The target is the Type I restriction enzyme R protein N-terminal domain-containing protein from the Terrabacteria group.

Target sequence: MATKSYFRYWDLLVENSDGKPILIVEVKGKTNTSSEWASKLRRNILAHDSLPKTPYFLIVFPDKFYLWTDSKVGQNDREVKAGEPNYIVDAFPILKPYLTKAEVTVDHLTGQSLELIVASWLGGLIHSDQPSEDLDKSQSWLIDSGLYADLVGGKIEYEAVA

Starting minibinder sequence: NRRRLRRLLRRMKRRIKRGFKEFRRRYPGEPYPFELMIIAFLLVEKLLFEVEEEEEEDDDDDDEEV

Computed backbone of the complex, before any changes:
């Protein structure tokens, strides 16, 4: 069996309740990444792809999430470049309910399974039936970044139109 | 046998994934029990990983191999 190059990005595009793109999510099955590696990956995605401009960019690995935010208060439209992530977050608290119930470890996750978990997690945030604005402390970055408020009432597009 | 199981697991994986897309399309905003489907998908992937062994036999280097 020949080595298959999976250069296709697993792109989730999230739109807010007004239908405007707000978040691009890239999901990879690689672990033990660095913020430098993640920043390089983001830069490559933004350089080779005509993705919509979004104020948030999330790269998900099985062990860490990396979030870049554009300031919504300033003119940061052209500053979406290779920069340091604004948040680096342990993935495990988000993944744990799924991993525990399936009795799998992070090592068993593929990009496909990780994407499904992420879509389920984002769907829970989007559908606004979460009456508690008291997110767990492990998820405070969603509030601090402004992403949580923008997700509510939105929707996920599983195949971003390039 | 393992080849048959692998084909079955790959088919199950595709059907689960298609089910997610169909539910999302039909019921936007509805919280379907995604957790159960995700758990099933994870289990199928774990079983596929164990059946395929395409990576190699790295576990053959365990020092405690009897």
């Amino acid at each position: 069996m020949a080595t298959k190059s999976y250069f296709r990005y697993w792109d989730l595009l999230v739109e807010n309740s007004d239908g405007k793109p707000i978040l691009i999510v890239e999901v990879k099955g690689k672990t033990n990444t660095s913020s430098e590696w993640a920043s390089k990956l983001r830069r490559n995605i933004l350089a080779h792809d005509s993705l919509p401009k979004t104020p948030y960019f999330l790269i998900v690995f099985p062990d860490k999430f990396y979030l870049w935010t554009d300031s919504k208060v300033g003119q940061n439209d052209r500053e979406v470049k290779a920069g340091e992530p604004n948040y680096i977050v342990d993935a495990f608290p988000i993944l744990k309910p799924y991993l525990t119930k399936a009795e799998v470890t992070v090592d068993h996750l593929t990009g496909q399974s990780l994407e499904l978990i992420v879509a389920s997690w984002l769907g829970g945030l989007i559908h606004s039936d979460q009456p508690s604005e008291d997110l767990d402390k492990s998820q405070s970055w969603l509030i601090d970044s402004g992403l949580y408020a923008d997700l509510v009432g939105g929707k996920i597009e599983y195949e971003a139109v390039a | 046998n393992r080849r048959r199981l692998r084909r079955l697991l790959r088919r199950m994986k595709r059907r689960i994934k298609r089910g997610f897309k169909e539910f999302r399309r039909r019921y936007p905003g509805e919280p379907y029990p995604f957790e159960l489907m995700i758990i099933a998908f994870l289990l199928v992937e774990k079983l596929l990983f164990e059946v395929e062994e395409e990576e190699e036999e790295d576990d053959d280097d365990d020092d405690e191999e009897v």

All structures and effects of sequence changes described here are computational predictions, not measurements.

## Variant 1: E35D/I38V

Relative to the starting design, which is the first parent, E35D/I38V is likely neutral for binding. Both changes shorten a side chain in binder helix 2 while keeping its acidic or hydrophobic character. Neither design is placed reliably on the target, so their contacts cannot be compared. The parent is kept.

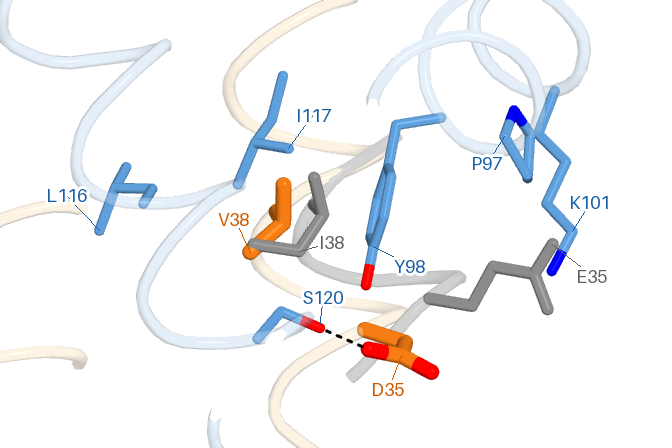
Binder changes E35D/I38V near target Y98, K101, L116 and I117, with old side chains in gray, new ones in orange and target residues in blue. Throughout, dashed lines are the polar contacts of just the one model drawn; only those that persist from model to model count as bonds in the text.

## Variant 2: E35I/I38M

For E35I/I38M, binding is expected to fall. Binder helix 2 loses a negative charge and trades a branched side chain for flexible methionine. With no dependable binding mode, contacts cannot explain the decline, and the pair is dropped.

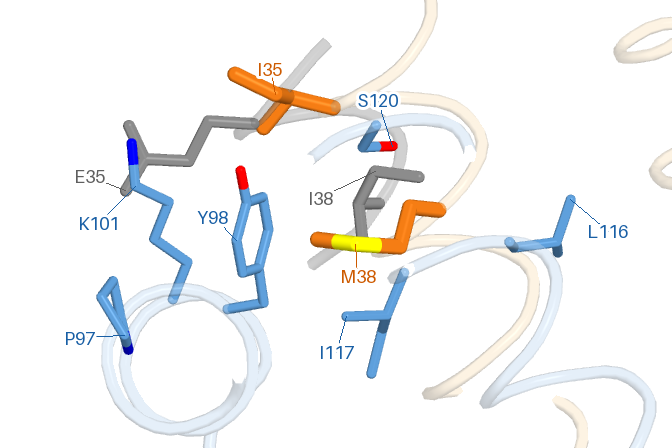
Binder changes E35I/I38M near target Y98, K101, L116 and I117.

## Variant 3: I38V/E45Y

With I38V/E45Y, the binder is predicted to bind more loosely, and the parent stays. The placement remains uncertain. Because I38V was also in the neutral first variant, suspicion falls on replacing binder E45 with a bulky aromatic residue, although that change is not isolated.

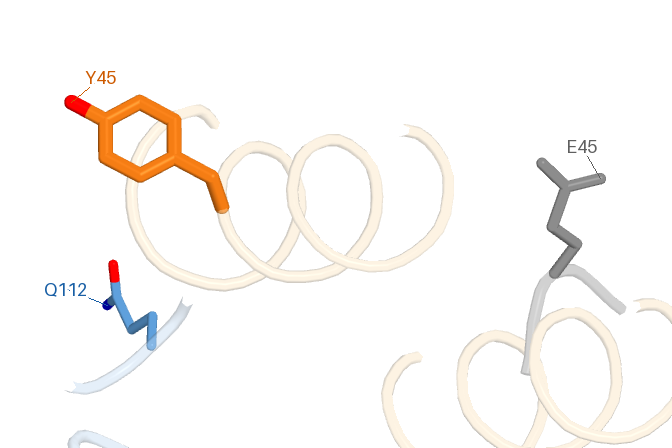
Binder change E45Y near target Q112, with the parent superimposed on the new pose.

## Variant 4: K13N/F49Y

Under K13N/F49Y, interaction with the target is predicted to be disfavoured. Binder helix 1 loses a positive charge, and a ring in helix 2 gains a hydroxyl. The complex is too uncertain to show which matters, and neither is kept.

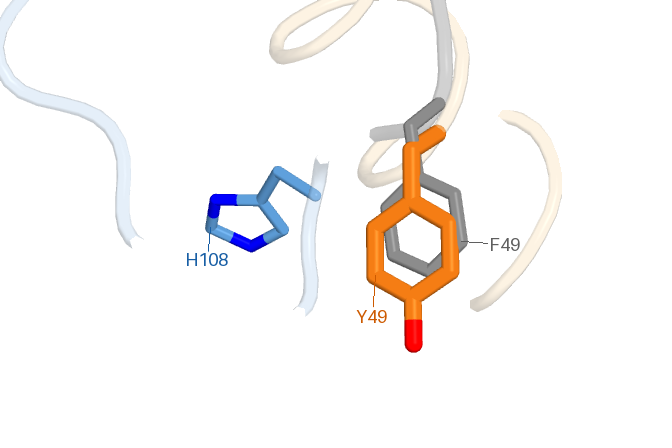
Binder change F49Y beside target H108.

## Variant 5: L42P/E45S

In the L42P/E45S variant, the binder's modelled hold on the target is weaker. Proline may disrupt binder helix 2, and serine also favours helices less than glutamate does, but there are no trustworthy contacts against which to check this. The parent is retained.

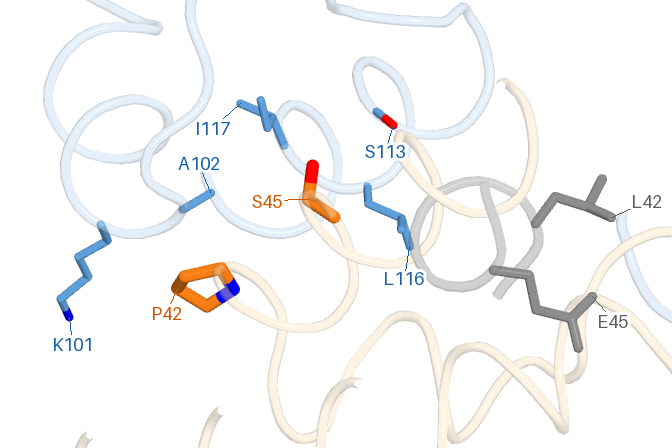
Binder changes L42P/E45S near target A102, S113 and I117, with the parent overlaid on the new pose.

## Variant 6: F41L/L42K

F41L/L42K is predicted to be detrimental to binding relative to the parent. Removing a ring and adding a charge make this stretch of binder helix 2 less hydrophobic, which could make it harder to bury. The binding mode is still unresolved, and the pair is discarded.

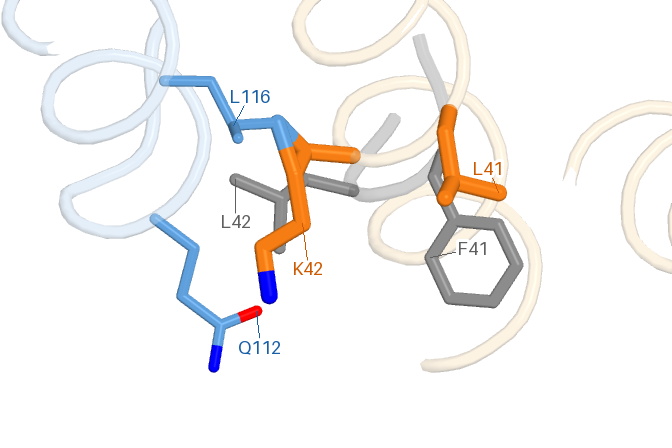
Binder changes F41L/L42K near target Q112 and L116, with the parent superimposed on the new pose.

## Variant 7: E35D/E45Q

For E35D/E45Q, the expectation is that binding falls, so the parent stays. E35D was tolerated alongside I38V, which hints that the charge of binder E45 in helix 2 is useful. Without a reliable placement or a separate test of E45Q, this is tentative.

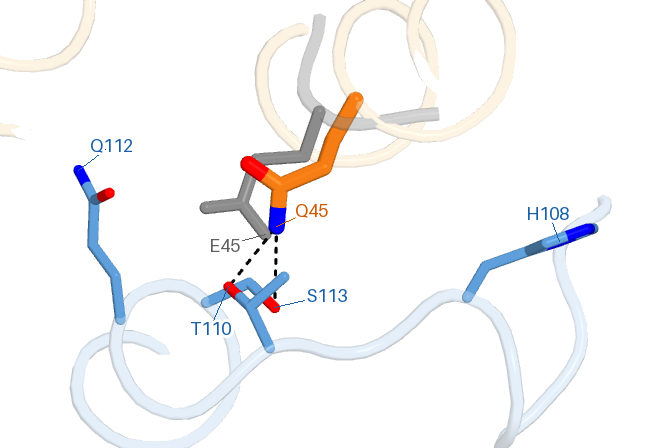
Binder change E45Q near target H108, T110, Q112 and S113.

## Variant 8: F41Y/E45H

Once F41Y/E45H is introduced, the binder is computed to bind more loosely. Its second helix gains a hydroxyl and exchanges a carboxylate for an imidazole ring. No well-defined interface is available to explain the loss, and neither change is carried forward.

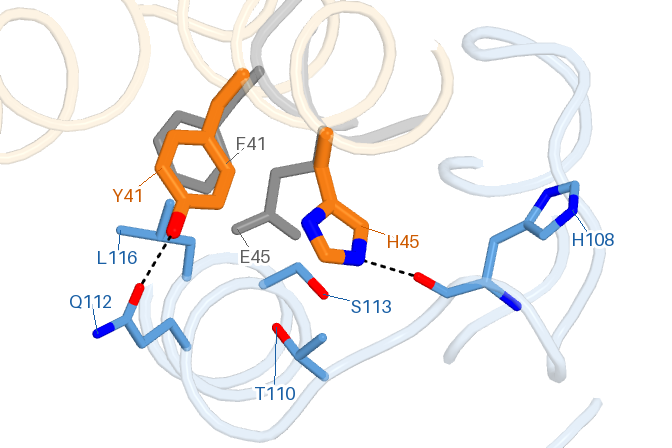
Binder changes F41Y/E45H near target T110, Q112, S113 and L116.

## Variant 9: K17R/P31L

Under K17R/P31L, interaction with the target is predicted to be favoured, and the binder now adopts a credible binding mode. In helix 1, binder R17 forms a salt bridge with target E115 and lies against target Q112, despite the nearby positive charge of target R8. In helix 2, binder L31 grazes target G123 and G124.

Arginine's broad charged group may suit the glutamate, and replacing proline may steady the helix, but the contributions cannot be separated. This variant becomes the parent.

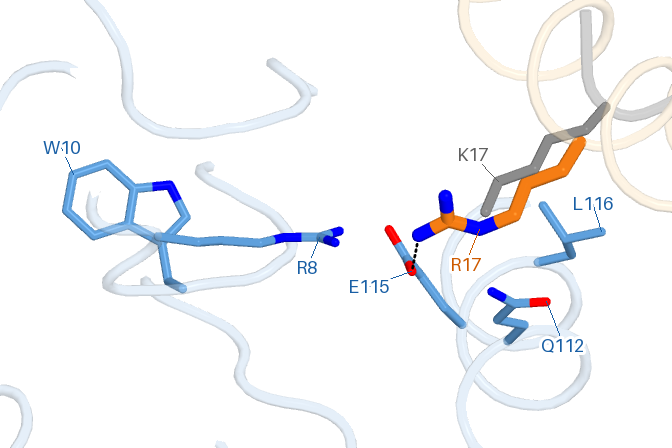
Binder change K17R among target R8, W10, Q112, E115 and L116.

## Variant 10: F34L

In the F34L variant, the binder's predicted hold on the target is much stronger. Binder F34, in helix 2, has no consistent target contact, and L34 only brushes target S120, too little to explain so large a gain. The smaller side chain may let the helix seat better against the target or its partner helix. F34L is carried forward.

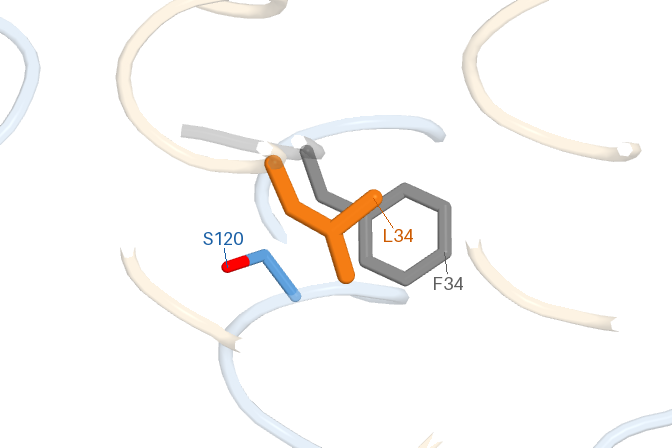
Binder change F34L beside target S120.

## Variant 11: K46F/E64R

Relative to the parent, K46F/E64R is expected to be detrimental to binding. Binder K46, in helix 2, lightly contacts target E103 and V104, whereas F46 rests against target V104 and H108. Binder position 64, in the acidic tail, makes no lasting target contact as either residue. These contacts do not account for the loss, and the pair is dropped.

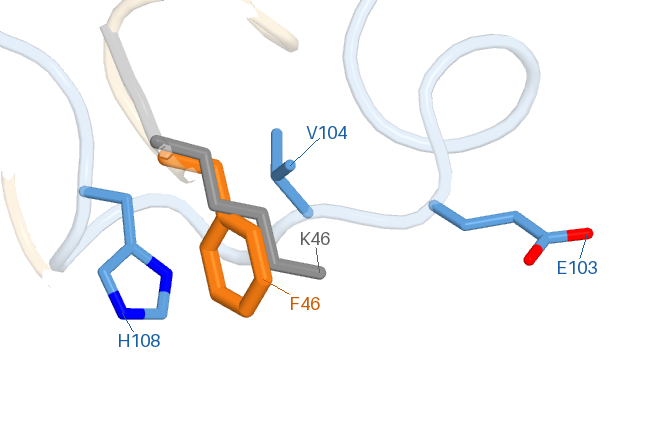
Binder change K46F near target E103, V104 and H108.

## Variant 12: I38V/L43I

For I38V/L43I, binding is expected to rise. In helix 2, binder V38 keeps the contacts of I38 with target Y98, L116 and I117, while binder I43 reaches target A102, where L43 had no stable contact. Elsewhere, binder L31 now meets target H127, and binder R17 meets target L116 while again lying close to target R8.

The two β-branched residues may allow a closer fit along the hydrophobic face of the target helices, though neither can be credited alone. Both enter the parent.

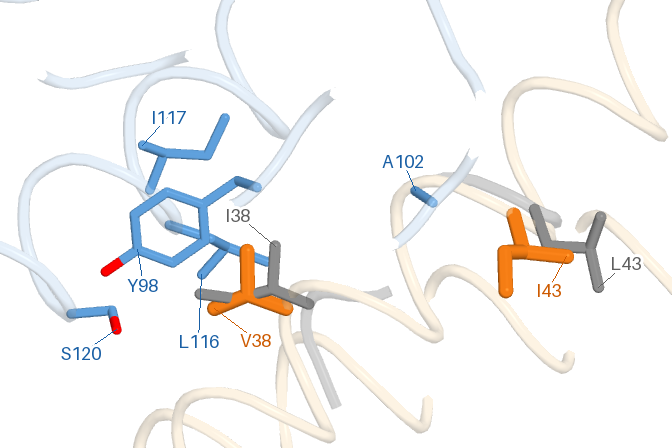
Binder changes I38V/L43I near target Y98, A102, L116 and I117.

## Variant 13: K46F

With K46F alone, the binder is predicted to bind about as before. In this parent, binder K46 hydrogen-bonds to the backbone of target E103 and leans on target V104. F46 loses the hydrogen bond, keeps the V104 contact and adds target H108, plausibly an even trade. The loss in variant 11 may therefore reflect E64R or the different parent. The lysine is retained.

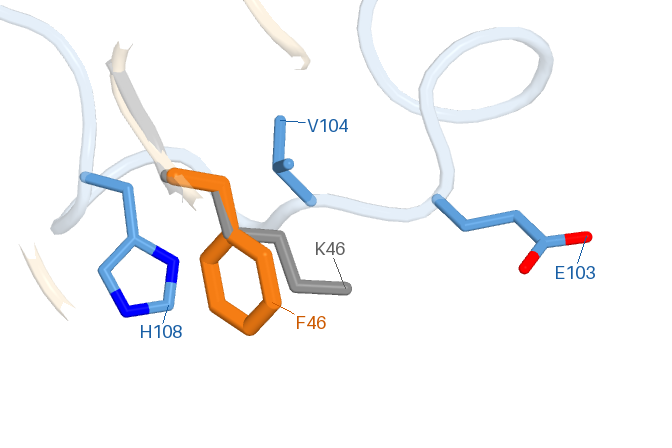
Binder change K46F beside target E103, V104 and H108.

## Variant 14: L42A/K46F

Under L42A/K46F, interaction with the target is predicted to be strongly disfavoured, and the binder no longer docks reliably. In the parent, binder L42 in helix 2 nestles among target Y98, A102 and I117, while binder K46 engages target E103 and V104.

Since K46F alone is neutral on the same parent, L42A is the probable cause, at least in this combination. Alanine is presumably too small to fill the hydrophobic space that leucine occupies. The variant is rejected.

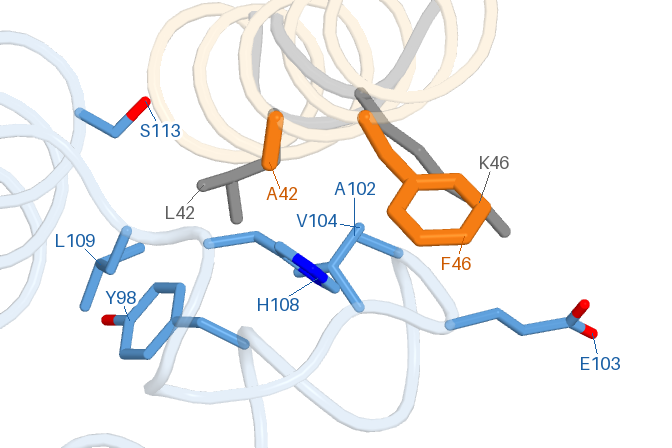
Binder changes L42A/K46F near target Y98, A102, E103, V104 and H108.

## Variant 15: K21R

In the K21R variant, the binder's computed hold on the target is essentially unchanged. Both residues at this helix 1 position lie against target Y158. Binder R21 adds a salt bridge with target E115 but also approaches the like-charged target R8, and binder R17 loses its contact with target L116. These effects may cancel, and the parent is kept.

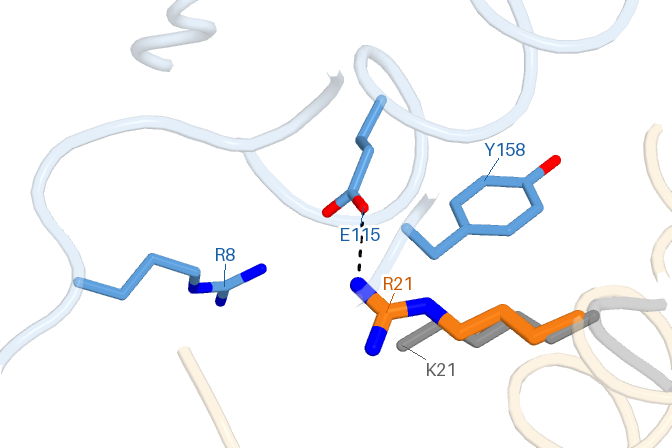
Binder change K21R near target R8, E115 and Y158.

## Variant 16: K21R/E65D

K21R/E65D is predicted to be neutral for binding relative to the parent. Binder R21 preserves the contact with target Y158, here without a salt bridge, and binder position 65 in the tail has no persistent target contact before or after. Binder R17 loses both its contact with target L116 and its proximity to target R8, perhaps an offsetting exchange. Neither change is adopted.

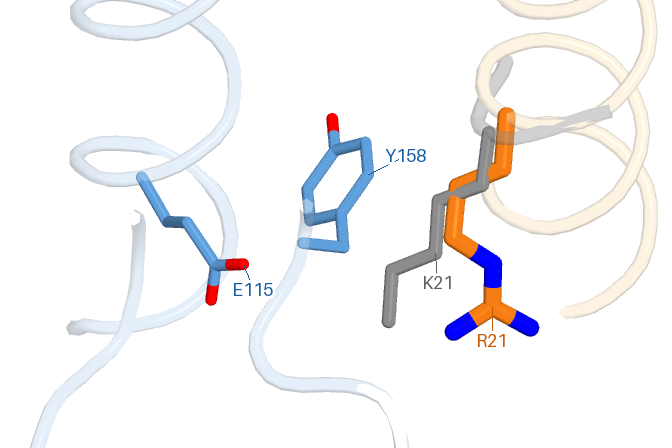
Binder change K21R near target E115 and Y158.

## Variant 17: F49W

For F49W, binding is expected to hold. Either aromatic residue at this helix 2 position sits against target H108, so the larger ring finds no new partner, while binder R24 loses its contact with target Y158. The extra bulk appears to offer no net benefit, and the parent stays.

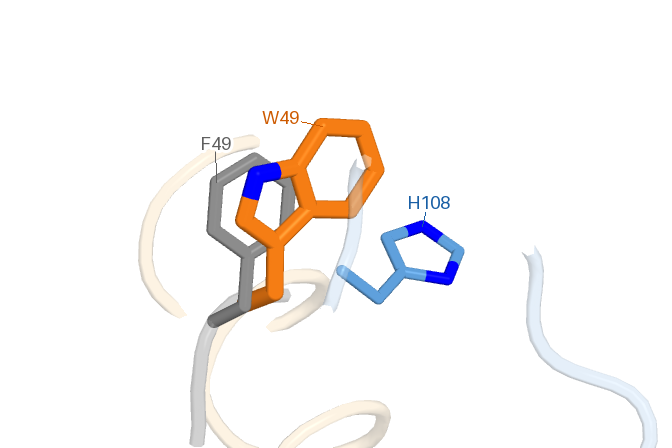
Binder change F49W beside target H108.

## Final design and target preferences

The best design is variant 12, which carries K17R/P31L/F34L/I38V/L43I. It has a confidently modelled interface and is predicted to bind far better than the starting design.

Final sequence: NRRRLRRLLRRMKRRIRRGFKEFRRRYPGELYPLELMVIAFLIVEKLLFEVEEEEEEDDDDDDEEV

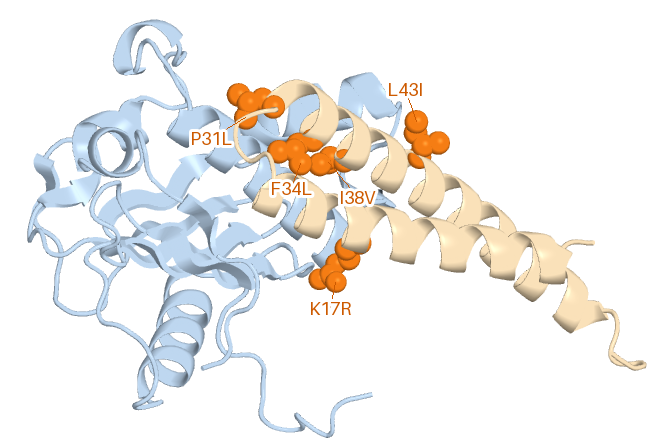
The whole final complex, with the target in pale blue, the binder in pale orange and side chains that differ from the start as orange spheres.

The predictions favour a binder helix that lays aliphatic side chains across target Y98, A102, L116 and I117. Binder V38, I39, L42 and I43 form this core, with the clearest evidence for a leucine-sized residue at 42. Binder F20 and F41 add aromatic cover over target L116. At the edge, leucine is strongly preferred to phenylalanine at binder position 34, and binder L31 covers target G123, G124 and H127.

Around the core, the favoured design uses polar residues. Binder R17 pairs with target E115, and binder E35 with target K101. Binder E45 hydrogen-bonds to target T110 and S113; every variant replacing it fares worse, although each includes a second change and lacks a reliable placement. The long side chains of binder K21 and R24 lie against target Y158, and the backbone of binder P28 hydrogen-bonds to target H127.

Binder positions 21, 46 and 49 tolerate arginine, phenylalanine and tryptophan, respectively, without predicted gain, and neither variant that alters the tail helps. The predictions argue against restoring phenylalanine at binder position 34, against shrinking binder L42 and, more tentatively, against placing proline or lysine there or giving up the carboxylate of binder E45.